# Changes to a nanobody against a Sphingobacteriaceae HPt domain

The target was an HPt (histidine phosphotransfer) domain-containing protein from Sphingobacteriaceae, possibly represented here by a single domain. The site was largely helical, with aromatic and aliphatic side chains alongside charged ones.

Target sequence: MYTNFSQQNMKTKIFDVNLAYLNDIAGGSTEFIIDMIDIFIEQTPIYFTQLGEAIQQKDWKATADSAHKIKPTLAFVGADELKDMMSVIESNARKLVDLDTIEKDFLEINETCVLIYEGLAKAKQELLTKI

Starting nanobody sequence: EVQLVESGGGLVQPGGSLRLSCAASGFDFSNDLMYWVRQAPGKGLEWVSEIKGDGSSTKYADSVEGRFTISRDNAKNTLYLQMNSLRPEDTAVYYCAKIDLEYPGEGGPGLSRGQGTLVTVSS

Residues are numbered sequentially along each chain, without an antibody numbering scheme. Every structure, and every gain, loss or lack of effect, was estimated by computation rather than measured.

Initially, the binder's Y35, V37, W47, I99 and L111 gathered around target F32, while its CDR3 loop also reached target Y21, I39 and F76. Each round altered the working design, the best one up to that point.

## Round 1: P109E/L111T

In the binder's CDR3, P109 lay against target P72, A75 and F76 and hydrogen-bonded through its backbone to Y21, while binder L111 touched target F32. With glutamate and threonine in their places, the nanobody was predicted to bind much more weakly. No reliable complex emerged. Lost hydrophobic packing was a plausible cause, though neither change could be blamed alone.

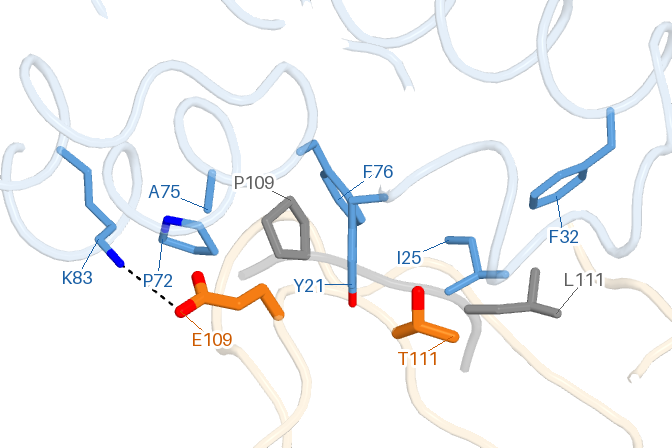
P109E/L111T near target Y21, F32, P72 and F76, with old side chains gray, new ones orange and target residues blue. In every panel, a dashed line is a polar contact in that particular model; the text counts only contacts that most of the models share.

## Round 2: E50R/P109N

The binder's E50, in CDR2, sat near the like charge of target D35, and P109 held its original contacts. Predicted affinity increased with E50R/P109N, which became the working design.

R50 formed a salt bridge with target D35, whereas N109 only grazed target Y21. The pose shifted, bringing binder L33 onto target I39 and pairing binder K52 with target E42. Turning repulsion into attraction probably helped, but this round did not separate the changes.

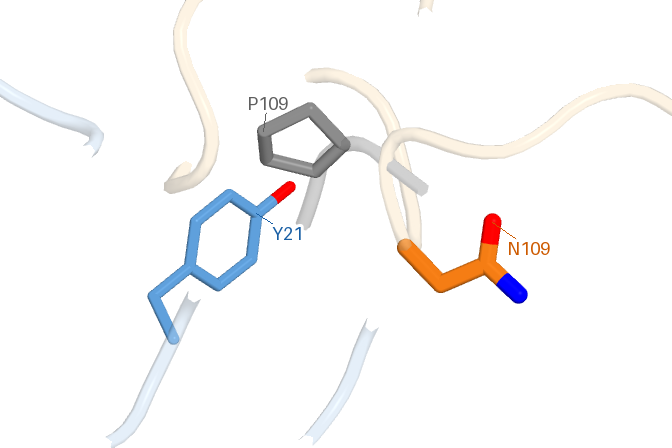
P109N beside target Y21, with the old binder superimposed on the new pose.

## Round 3: R50E/L111Q

The binder's R50 paired with target D35, and its L111 rested on target I25 and F32. Substituting glutamate and glutamine was predicted to be very harmful. The variant could not be placed with confidence, perhaps because a salt bridge and a hydrophobic contact were removed together.

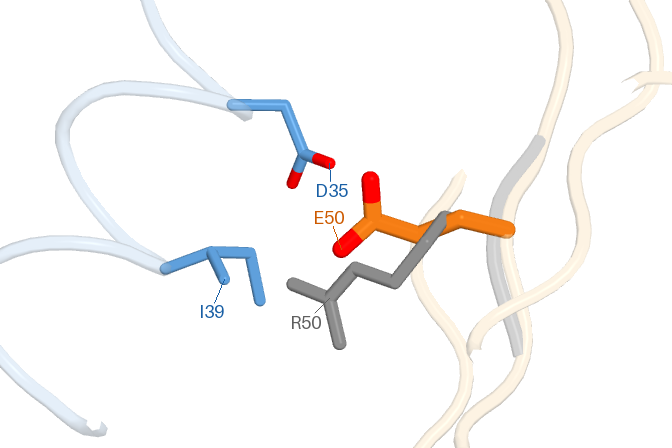
R50E with target D35 and I39.

## Round 4: N109P

Proline was restored at binder position 109, where asparagine had only brushed target Y21. Predicted affinity stayed about the same, and the working design kept N109. The ring packed against target Y21 and F76 without evident benefit, suggesting that E50R accounted for the gain in round 2.

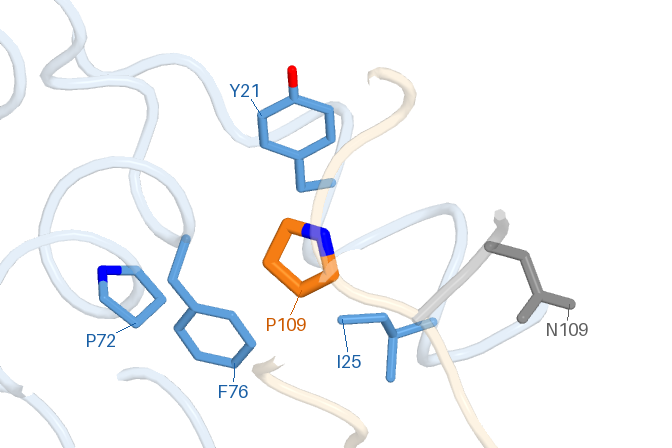
N109P among target Y21, I25, P72 and F76.

## Round 5: R50E/Y103N

This pair replaced the binder's R50, the partner of target D35, and its CDR3 residue Y103, which leaned on target A75 and K83. Predicted affinity decreased sharply. No dependable pose was obtained, and either the charge reversal or the missing aromatic ring could have contributed.

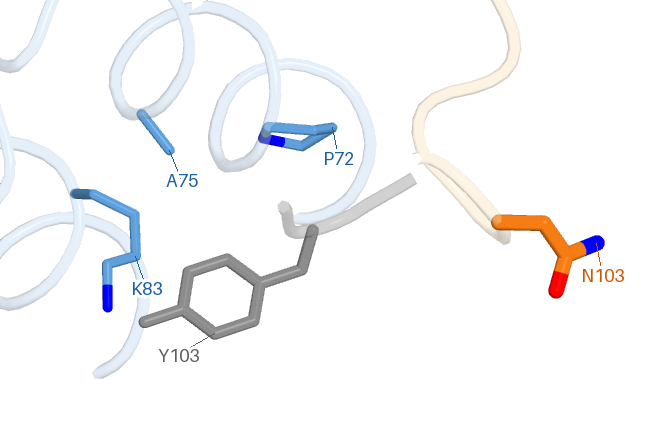
Y103N with target P72, A75 and K83.

## Round 6: D100E

D100, in the binder's CDR3, made only marginal contact with target F76. Lengthening it to glutamate was predicted to be harmless but no improvement, so D100 stayed. E100 was equally peripheral, although binder I99 gained contact with target I25. Keeping the same charge at the interface's edge probably altered little.

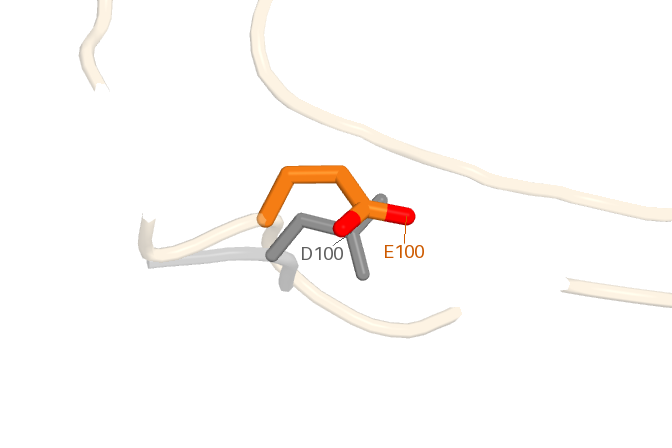
D100E, with no target residue near enough to be drawn.

## Round 7: R50E

Here the binder's R50, salt-bridged to target D35, was changed alone. The variant was predicted to bind far more weakly and had no convincing pose. Reversing this charge was thus sufficient for a loss like those in rounds 3 and 5, probably because two carboxylates faced each other again.

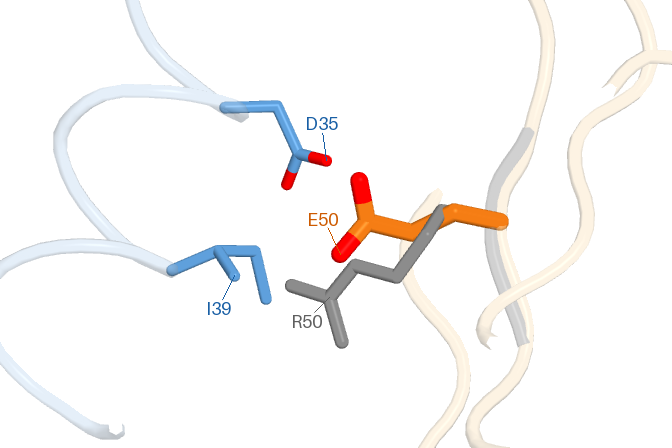
The single change R50E near target D35 and I39.

## Round 8: L111Q

Glutamine alone replaced binder L111, which contacted target I25 and F32. A large decrease in predicted affinity followed. Q111 still touched I25 but left F32, and as the pose moved, binder V37 lost target F32 and binder W47 lost target D35. In this design, leucine apparently helped hold the hydrophobic cluster together.

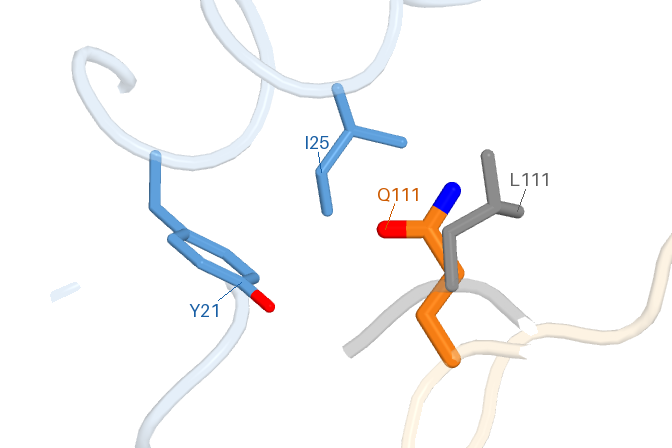
L111Q beside target Y21 and I25.

## Round 9: D28T/N109P

The binder's D28, in CDR1, had no consistent target contact, and its N109 scarcely reached target Y21. Changing them to threonine and proline left predicted affinity essentially unchanged, and neither was kept. T28 remained unengaged, while P109 met target Y21 and F76, as in round 4.

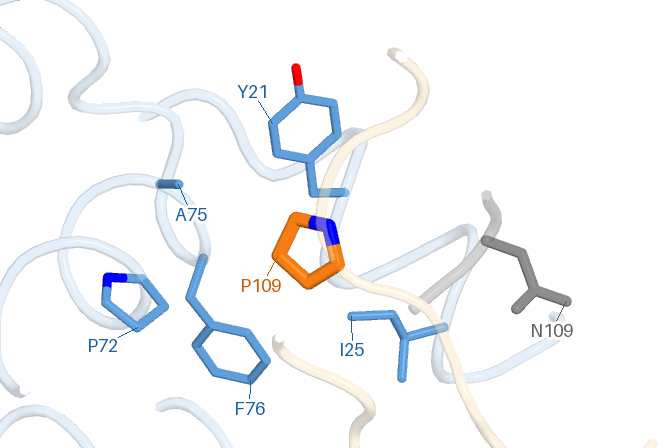
N109P with target Y21, I25, P72, A75 and F76.

## Round 10: L101E

L101, in the binder's CDR3, was packed against target P72 and F76. With glutamate there, the nanobody was predicted to bind more tightly, and L101E joined the working design.

E101 itself only skimmed target P72, and binder V37 lost target F32. However, binder Y103 gained packing against target Y21 and F76 and a hydrogen bond to D24. The benefit was probably indirect, with removal of the leucine letting the nearby tyrosine settle onto the aromatic patch.

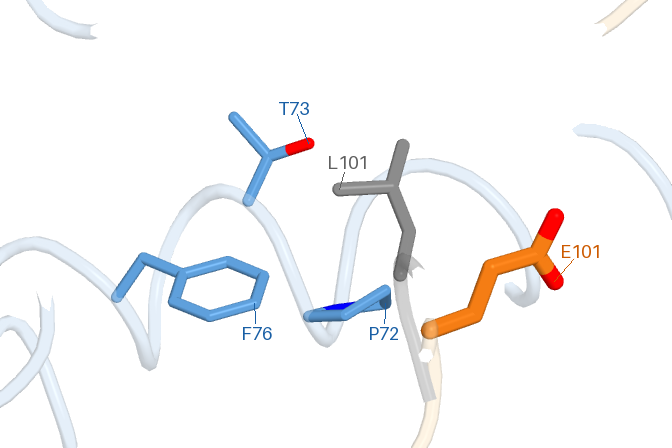
L101E near target P72, T73 and F76.

## Round 11: N109P

Binder N109 now lightly touched target D24 and I25. Replacing it with proline was predicted to be harmful, so asparagine stayed. P109 packed against target Y21, A75 and F76, and binder V37 regained target F32, but Y103 lost its newly acquired contacts. Proline and tyrosine seemed to compete for one surface, which would explain why a previously neutral change now carried a cost.

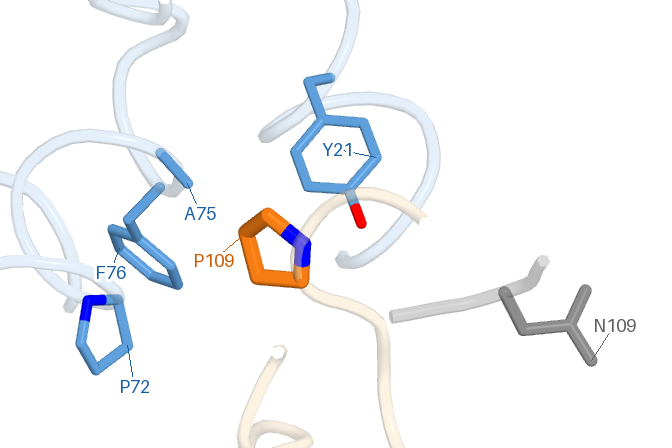
N109P beside target Y21, P72, A75 and F76.

## Round 12: L111Q

Binder L111 still lay against target I25 and F32 when glutamine was introduced alongside E101. Predicted affinity increased, and the change was carried forward.

Q111 made no stable target contact, and the binder repositioned. Its L33 moved from target I39 to M36, its Y35 exchanged target F32 for I25, and its W47 gained target A26 while losing D35. The contrast with round 8 suggested that L101E had opened an alternative arrangement that no longer needed the leucine.

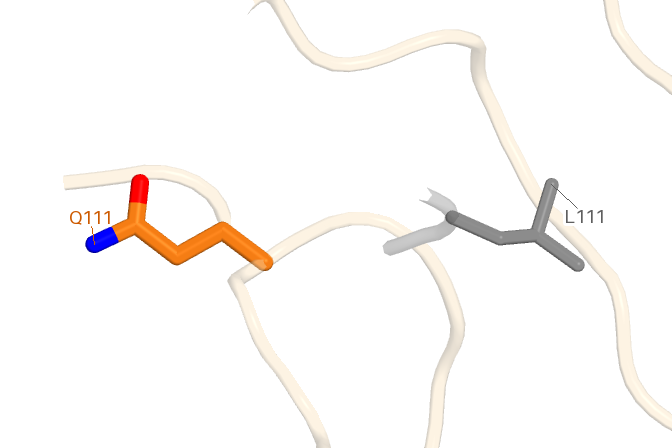
L111Q, with no target residue close enough to be shown.

## Round 13: N109P

In the repositioned binder, N109 had no persistent target contact. The proline variant was predicted to bind much more weakly. It yielded no trustworthy pose, so contacts could not explain the loss. Proline's restricted backbone may have been incompatible with the loop shape this arrangement required.

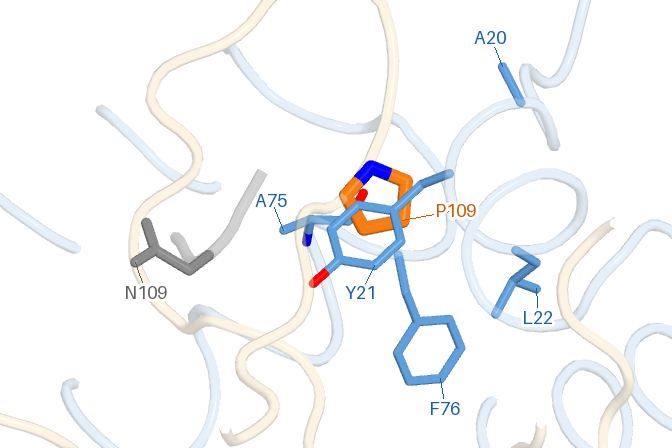
N109P with target A20, Y21, L22, A75 and F76.

## Round 14: E102Y

The binder's CDR3 residue E102 formed a salt bridge with target K83. Exchanging it for tyrosine decreased predicted affinity greatly, and E102 was retained. Y102 lay against target H68 instead. Binder L33, Y35 and Y103 recovered earlier contacts, but Y35, W47 and I99 lost target I25, A26 and Y21, respectively. The salt bridge had probably helped anchor the loop.

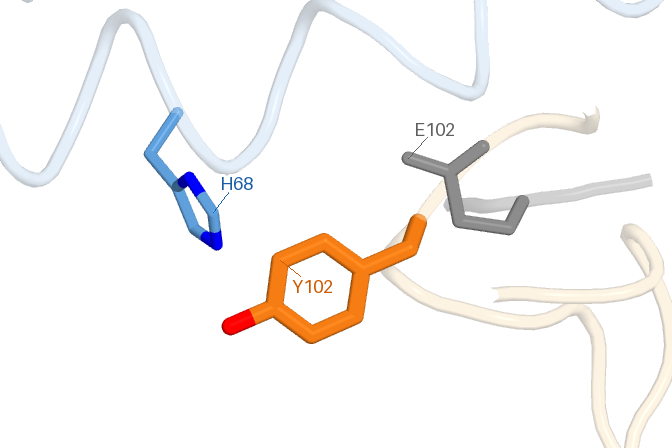
E102Y beside target H68.

## Round 15: R50E

Binder R50 maintained its salt bridge with target D35 and also touched I39. Reversion to glutamate was predicted to be strongly harmful and was not adopted. No reliable pose remained. Although the starting complex had accommodated E50, the later arrangements appeared to depend on attraction to D35.

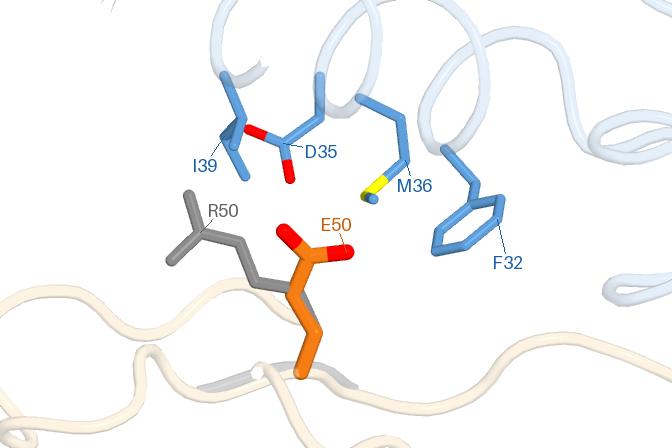
R50E among target F32, D35, M36 and I39.

## The combination E50R/L101E/P109N/L111Q

The best design overall came from round 12. It was predicted to bind far more tightly than the starting nanobody, and its interface was modelled with moderate confidence.

Final sequence: EVQLVESGGGLVQPGGSLRLSCAASGFDFSNDLMYWVRQAPGKGLEWVSRIKGDGSSTKYADSVEGRFTISRDNAKNTLYLQMNSLRPEDTAVYYCAKIDEEYPGEGGNGQSRGQGTLVTVSS

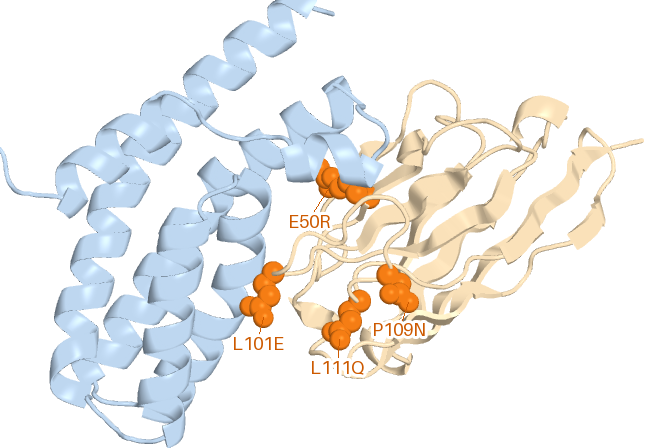
The whole final complex, with the target pale blue, the binder pale orange and side chains differing from the start as orange spheres.

## What the predictions favored

The predictions favored complementary charges around a hydrophobic center. The clearest preferences were arginine at binder position 50, facing target D35, and glutamate at 102, facing target K83. In the final model, binder E101 also paired with target K71, and binder K52 with target E42, although position 52 was never varied.

Nonpolar and aromatic side chains covered the center. Binder I99 contacted target Y21, M36, P72 and F76, while binder Y103 packed against target Y21 and hydrogen-bonded to D24. The binder's L33, Y35, V37 and W47 together covered target I25, A26, F32 and M36. These roles rested on modelled contacts rather than isolated changes.

The changes to avoid were an acidic residue at binder position 50, tyrosine at 102 and, once E101 was present, proline in place of N109. Position 111 favored leucine before L101E and glutamine afterward, so the preferred side chain there depended on the rest of CDR3.